# Reworking a minibinder for an Entamoeba nitroreductase domain

The starting design is a 70-residue minibinder with three helices and a short tail. It sits against a nitroreductase domain-containing protein from Entamoeba, possibly shown here as just one domain. Every structure and binding outcome below is computed, not measured.

Target: MDHLFRRSCRQFEPTAIEQDKIKAIVKAGQFAPTGRNNQEITFHVITDQALLQKTVSATQDAMSKIPEHAAMASNAITYKAPLVITMTSKKEFSKWSQYDCGFAAQNMIIAADLLGLGALPIGIMKRAPQPWEHLVGLKEDEDLLLSVAFGYPVDKLNYGNKEIRSQVIYYK

Starting binder: STPAERLVAVENRRGPYEAERFYKALMAQLKREHQAALDAGDEARARKVYREMRAVVSTYKFLLEYGEFN

Here is the predicted structure of the unmutated complex.
Amino acid sequence: MDHLFRRSCRQFEPTAIEQDKIKAIVKAGQFAPTGRNNQEITFHVITDQALLQKTVSATQDAMSKIPEHAAMASNAITYKAPLVITMTSKKEFSKWSQYDCGFAAQNMIIAADLLGLGALPIGIMKRAPQPWEHLVGLKEDEDLLLSVAFGYPVDKLNYGNKEIRSQVIYYK
Amino acid sequence: STPAERLVAVENRRGPYEAERFYKALMAQLKREHQAALDAGDEARARKVYREMRAVVSTYKFLLEYGEFN
């Protein structure tokens, strides 16, 4: 049960993640349910640190040029995580792909936690998507959905408390 | 650092829950500072604080729409 109560990680060790753990995480994502069993999610597995650093810098630079929230240029984006998995899908699956990428992301996050890794799902790159579209070679008939950052946590006990605000309604 | 930059730093370090708590406290503080500047007739300070408040609001709305999952 503790793995289900994990919190998002924002401080990652730079240590490279073992290939067998990366494969297990991706496999967990592929085994998540999809609408109509479409299996439409493409998993872009990115471990090239120079490429990640360039992409993050370009994202921050793009943010700096938006006057209303230029402060977002200081957002860490991937928090220097050694692994980022970016999900895309063909636009023809758009009625399902937001649900399906959520299922895949959560399956990968739980798998990562079972393997001693922290994770952070991120959507901020969607506001400045061009560096990320370039990174994954996004085609015109495709959508950029969600990224998840993974790494060994620097301080797993430094996660914030979660206040539950959702409602539960029982029908008897 | 500006108040908006401090908000982003809280998000970076502690995540969106703590950023929300910080945002509410920061806006309460800035509103008090803005009113104090108006009461003192310090128009330059009032304008500066007002711009800081607008930047904080804009930045928080961005985090709500495009931020991280916690």

Helix 1 lies along target A71 to Y79, helix 2 reaches target E163 and R165, and helix 3 rests on target H69, M72 and R127. The tail runs beside the target's P121 strand and forms a salt bridge with its R10. Each round modifies the reference, the best design so far.

## 1. What does V8T/R13Y/F62E/G67D do?

Binder V8 packs on target A71, M72, S74 and N75, and F62 on a patch including M63, M72 and I124. Binder G67 grazes the target, while R13 has no steady contact.

Result: Predicted affinity falls, and the model cannot place the variant confidently. Putting a charge against a largely hydrophobic patch may be one cost.

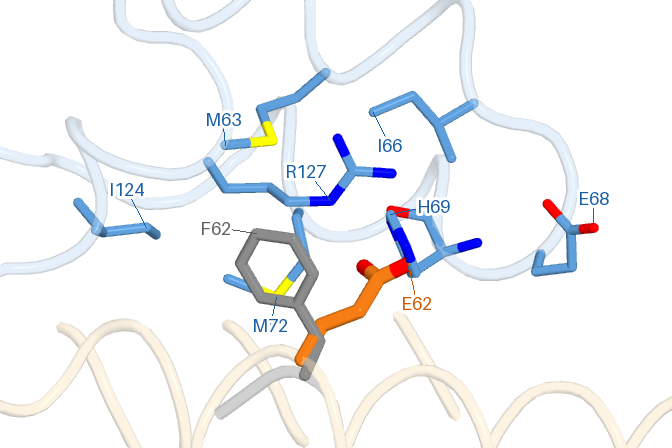
F62E overlaid on the reference pose near target M63, H69 and M72, with the old side chain gray, the new orange and target residues blue. Only one of the repeated predictions is pictured each time, with dashes for its possible hydrogen bonds; some don't hold up in repeat predictions, and the text doesn't count them.

## 2. How does E5F/E11R/A55M fare?

Binder E5 rests on target A71. Binder E11 only brushes target R10 and Y79, as A55 does target E68.

Result: The predicted effect is positive, and all three replacements carry forward. F5 covers target A70, A71 and S74, and M55 packs on target E68. The added packing may outweigh having R11 near the like charge of target R10.

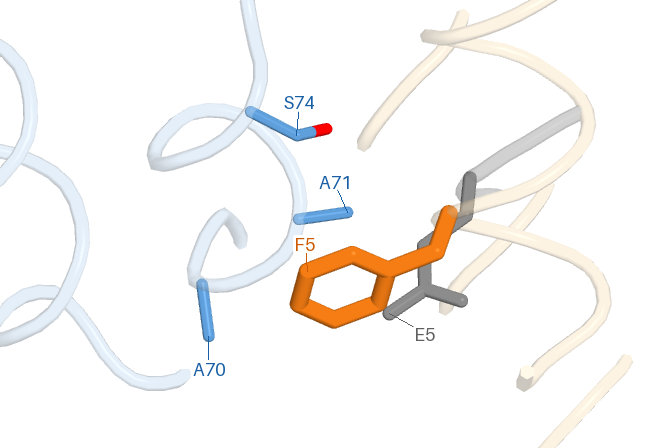
E5F beside target A70, A71 and S74.

## 3. What about N12Q/Y17D/F62I/E68D?

Binder N12 hydrogen-bonds to the target backbone at S74 and A76, Y17 skims target E163, and F62 covers the M72 patch. Binder E68 pairs with target R10 and hydrogen-bonds to Y79.

Result: This variant ranks higher and becomes the reference. Q12 keeps the bond to target A76, I62 covers less of the patch, and D68 preserves both polar links. D17 gains a salt bridge to target R165, which may help despite nearby E163.

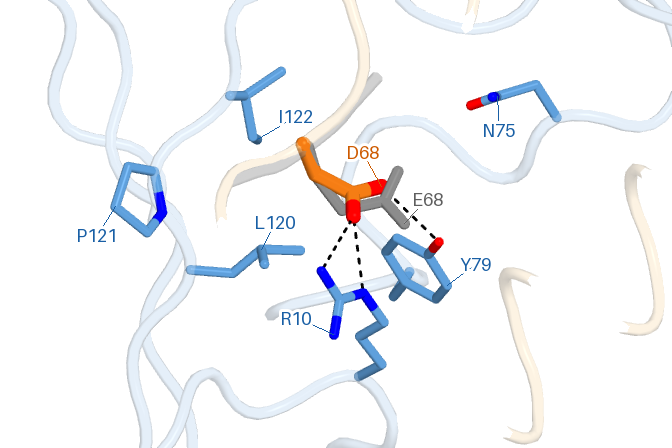
E68D among target R10, Y79 and L120.

## 4. Where does F5M/Q12V/D17K/D68F lead?

Binder F5 packs on target A71 and S74, and Q12 bonds to target A76. Binder D17 and D68 pair with target R165 and R10.

Result: Predicted affinity falls sharply, with no reliable pose. Removing both acids from their arginine partners is a plausible cause.

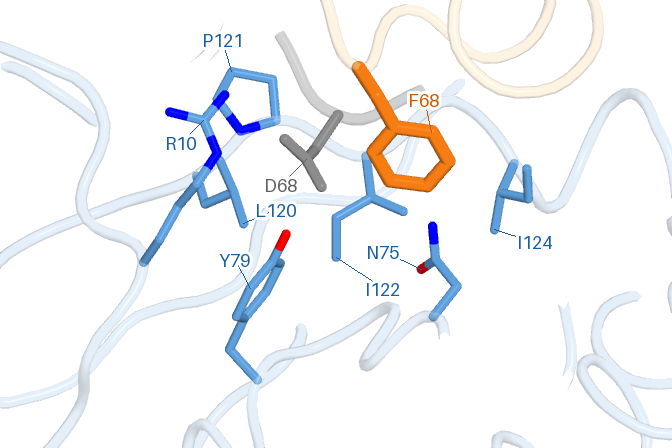
D68F overlaid on the reference pose near target R10 and Y79.

## 5. What does R11V/I62L change?

Binder R11 lies near target R10, and I62 packs on target H69, M72 and R127.

Result: The variant is far less likely to bind, by the model. V11 removes a like charge and L62 additionally reaches target M63 and I124, so these contacts do not explain the drop. Elsewhere, binder D68 loses its packing on target Y79.

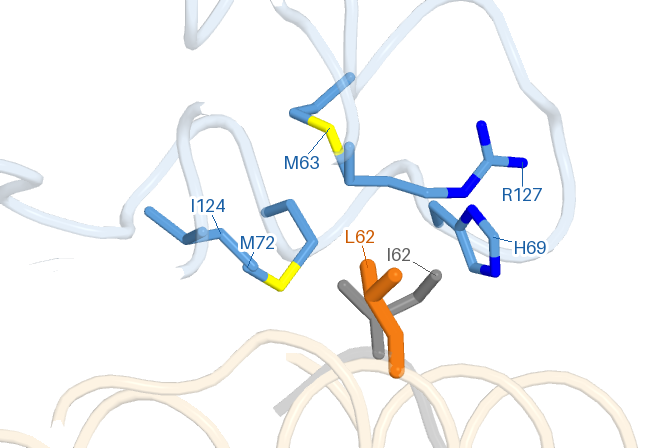
I62L against target M63, H69, M72, I124 and R127.

## 6. How does R21K/R54V/I62G/Y66M compare?

Binder R21 and R54 form salt bridges with target E163 and E68, and I62 sits on target M72. Binder Y66 packs on target I124, K126 and R127 and shares a backbone hydrogen bond with I124.

Result: The set is predicted to weaken binding greatly. Both salt bridges vanish, G62 hardly touches the target, and M66 shifts to target M72 and A76. The losses probably add up.

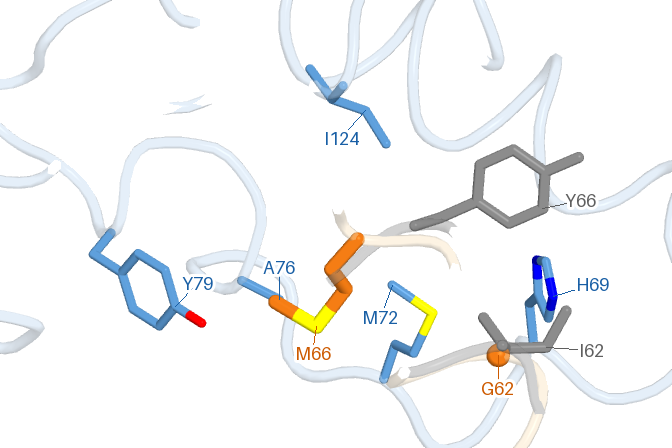
Y66M and I62G near target H69, M72 and A76, with the old binder overlaid on the new pose.

## 7. What follows from P16W/Y66G?

Binder P16 rests on target R10, while Y66 lies across target I124, K126 and R127.

Result: The predicted effect is strongly negative, and the placement is uncertain. Glycine cannot supply the ring's packing, and tryptophan may crowd target R10.

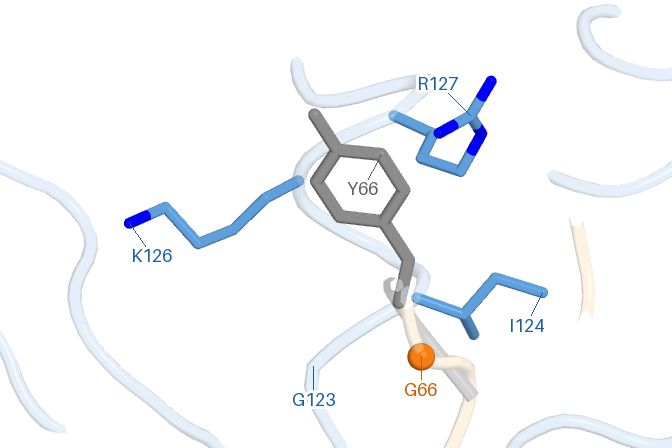
Y66G beside target G123, I124, K126 and R127.

## 8. What does R54E/G67N/F69M bring?

Binder R54 pairs with target E68, and G67 grazes target G123. Binder F69 packs on target P121 and L146, its backbone bonding to S8, R10 and P121.

Result: The variant ranks lower. N67 adds hydrogen bonds to target N75 and G123, and M69 keeps the backbone bonds but leaves target L146. E54 loses the salt bridge, which may outweigh the gains.

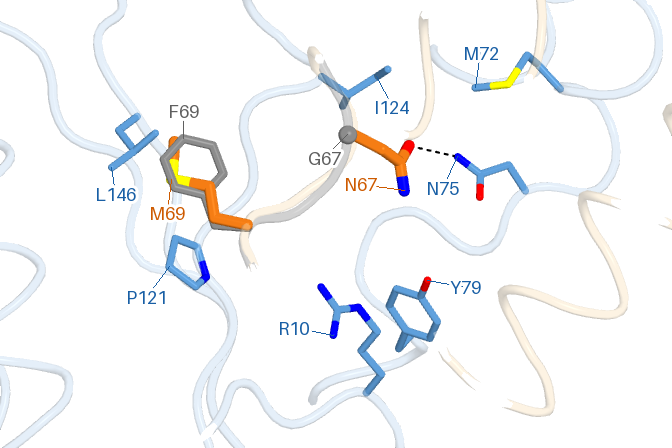
F69M and G67N near target N75, P121 and L146.

## 9. How does A4F/F69S turn out?

Binder A4 brushes target A71, and the F69 ring packs on target P121 and L146.

Result: Predicted affinity falls steeply, and no dependable pose emerges. Serine may be too small and polar to cover target P121, or F4 too bulky.

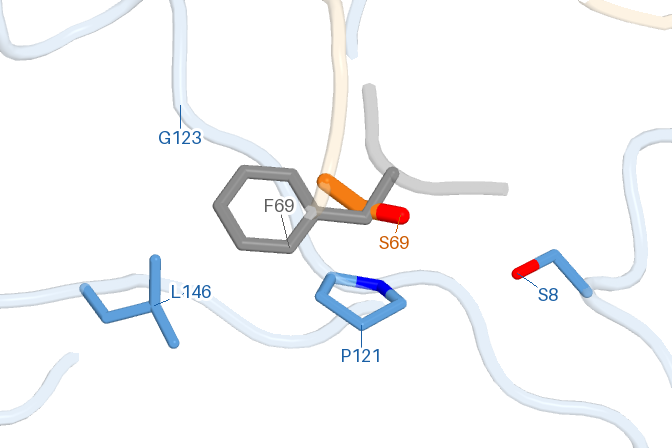
F69S overlaid on the reference pose near target S8, P121 and L146.

## 10. What about V8A/Q12M/Y66F/D68N?

Binder V8 packs on target A71 and N75, and Y66 on I124, K126 and R127. Binder Q12 bonds to target A76, and D68 to target R10 and Y79.

Result: This design ranks much lower and cannot be placed confidently. Methionine lacks glutamine's hydrogen-bonding amide and asparagine lacks aspartate's charge, so weaker polar anchoring may contribute.

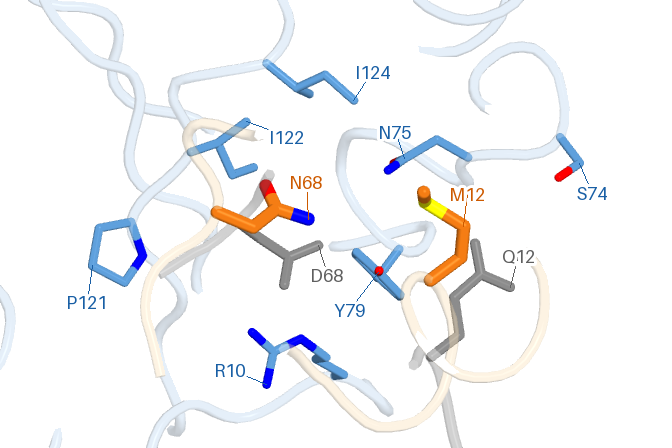
D68N and Q12M near target R10, N75 and Y79.

## 11. What is the effect of F5E/I62L/Y66F/D68A?

Binder F5 covers target A71 and S74, I62 and Y66 both touch target R127, and D68 pairs with target R10.

Result: The combination is predicted to weaken binding. F66 retains the tyrosine's contacts and L62 adds target M63. Likelier costs are E5, which loses target S74, and A68, which gives up the salt bridge and the hydrogen bond to target Y79.

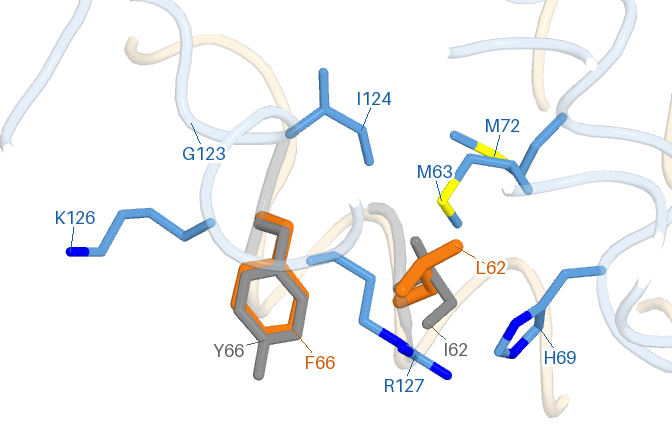
I62L and Y66F against target M63, M72, I124 and R127.

## 12. Where does R54L/S58N/D68K land?

Binder R54 pairs with target E68, which S58 also touches. Binder D68 pairs with target R10.

Result: It is much less likely to bind, by the model, and its pose is unresolved. Neither salt bridge can form, and the lysine may repel target R10.

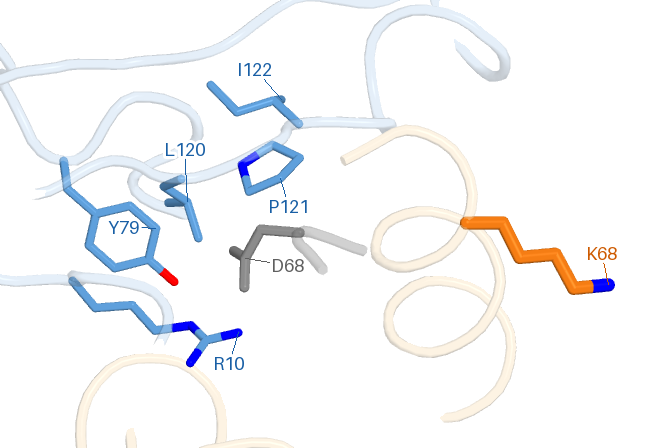
D68K overlaid on the reference pose near target R10 and Y79.

## 13. What does D68S/F69Y do?

Binder D68 links target R10 and Y79, while F69 lies on target P121 and L146.

Result: The predicted effect is large and negative. Y69 reproduces the phenylalanine's contacts. S68 hydrogen-bonds to target R10 but loses the salt bridge and contact with Y79, making it the likelier cause.

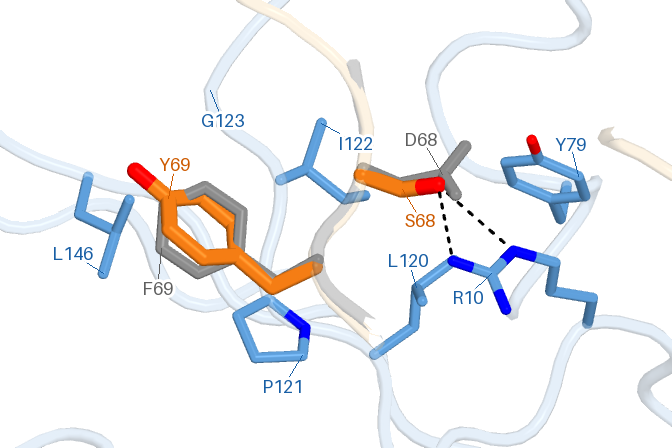
F69Y and D68S near target R10, Y79, P121 and L146.

## 14. How does P16W/D68W fare?

Binder P16 and D68 both meet target R10, through packing and charge respectively.

Result: Predicted affinity falls heavily, with no trustworthy pose. Two large rings may not fit around that arginine, and neither balances its charge.

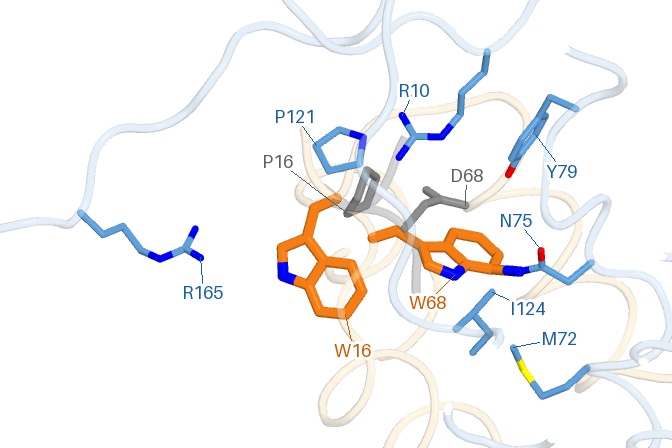
D68W and P16W near target R10, Y79 and R165.

## 15. What comes of L64K/F69L?

Binder L64 has no steady target contact, and F69 packs on target P121 and L146.

Result: The pair is predicted to strengthen binding and joins the reference. K64 stays off the target. L69 keeps the backbone bonds and target P121 but loses L146, while binder M55 regains packing on target E68. Methionine made the same contacts at 69 in round 8, so the source of the gain is unclear.

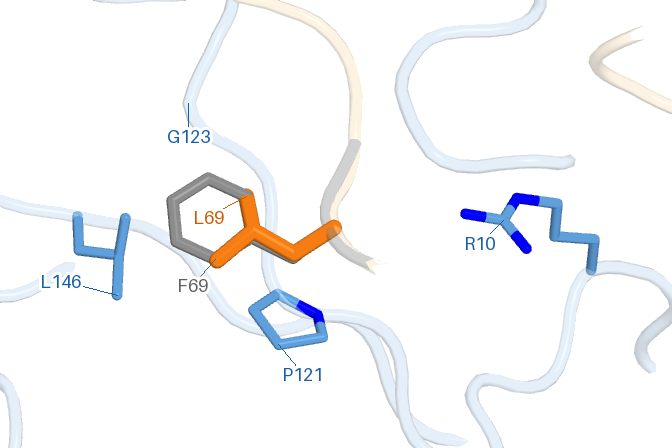
F69L beside target R10, P121 and L146.

## 16. What does R47K/S58A/Y60W change?

Binder S58 hydrogen-bonds to target H69. Neither binder R47 nor Y60 makes steady contact.

Result: The variant is more likely to bind, by the model, and becomes the reference. A58 only skims target E68 and H69, and K47 and W60 remain off the interface. Contacts do not explain this, though alanine may stabilize helix 3.

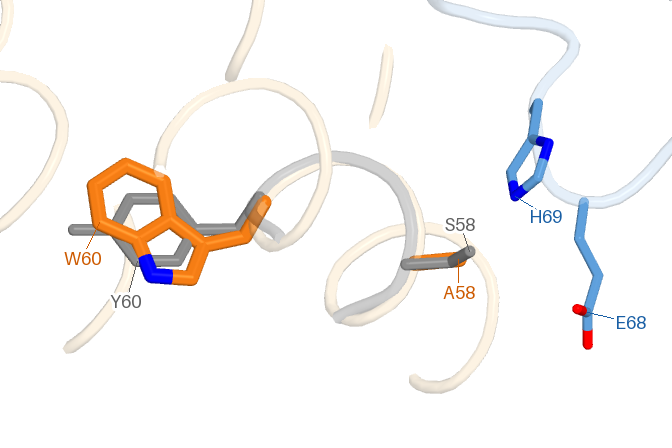
S58A and Y60W, shown with target E68 and H69.

## 17. How does R54N/A58L/Y66E compare?

Binder R54 pairs with target E68, A58 sits close by, and Y66 covers target I124, K126 and R127.

Result: It ranks far lower, without a convincing pose. Losing the salt bridge and the ring may matter more than any attraction of E66 to the target's basic residues.

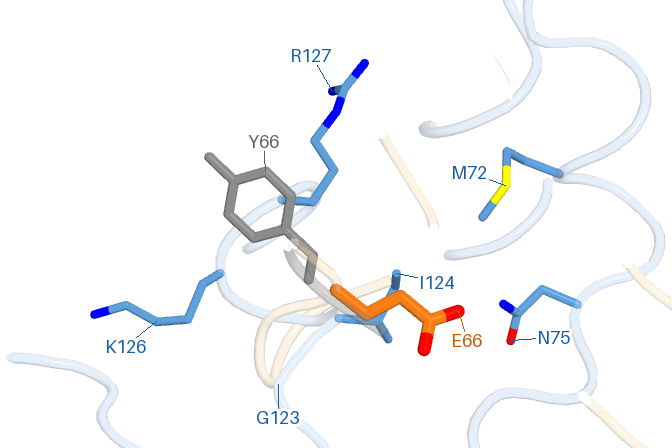
Y66E overlaid on the reference pose near target I124, K126 and R127.

## 18. What about Q12N/A58S/N70G?

Binder Q12 bonds to target A76, A58 brushes target E68 and H69, and N70 hydrogen-bonds to target R7 and S8.

Result: Predicted affinity falls. N12 adds a bond to target S74, and S58 packs on target E68. G70 bonds instead to target P121, G123 and I124, while binder Y66 loses its backbone bond to I124. This rearranged tail may be the cost.

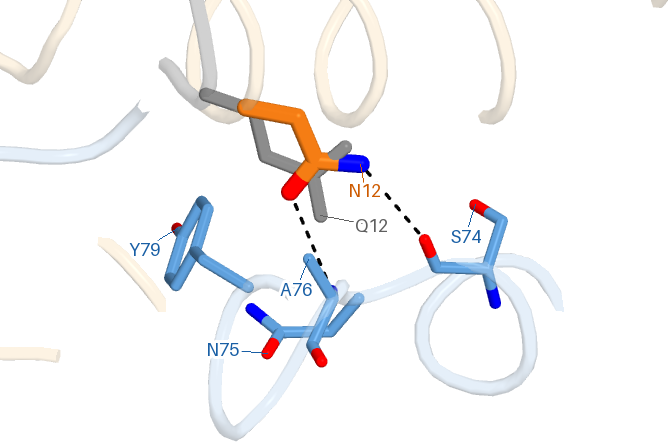
Q12N beside target S74, N75, A76 and Y79.

## What this target wants

The best design comes from round 16 and combines the replacements of rounds 2, 3, 15 and 16. Its predicted binding is far stronger than the start's, and its modelled interface is confident.

Final binder: STPAFRLVAVRQRRGPDEAERFYKALMAQLKREHQAALDAGDEARAKKVYREMRMVVATWKILKEYGDLN

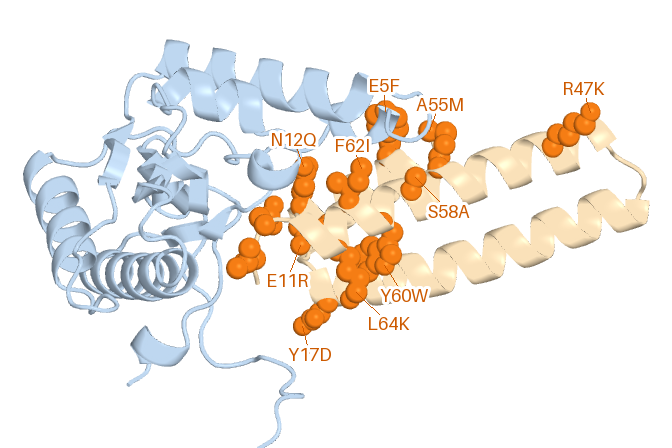
The final complex, with the target pale blue, the binder pale orange and side chains that differ from the start as orange spheres.

Replacements always came in groups, so individual preferences are inferences. The predictions most consistently favor an acid at binder position 68, facing target R10 and Y79, and arginine at 54, facing target E68. Every variant that gives up either ranks lower.

They also favor tyrosine at binder 66 across target I124, K126 and R127, isoleucine at 62 on target M72, and a hydrophobic residue such as leucine at 69 on target P121. Helix 1 does best with phenylalanine at 5 and valine at 8 over target A71, plus an amide at 12 for the backbone of target A76. Binder R21 and N70 add polar links to target E163 and R7.

The predictions argue against glycine at binder 62 or 66, leucine or glutamate at 62, tryptophan at 16, and any non-acidic residue at 68.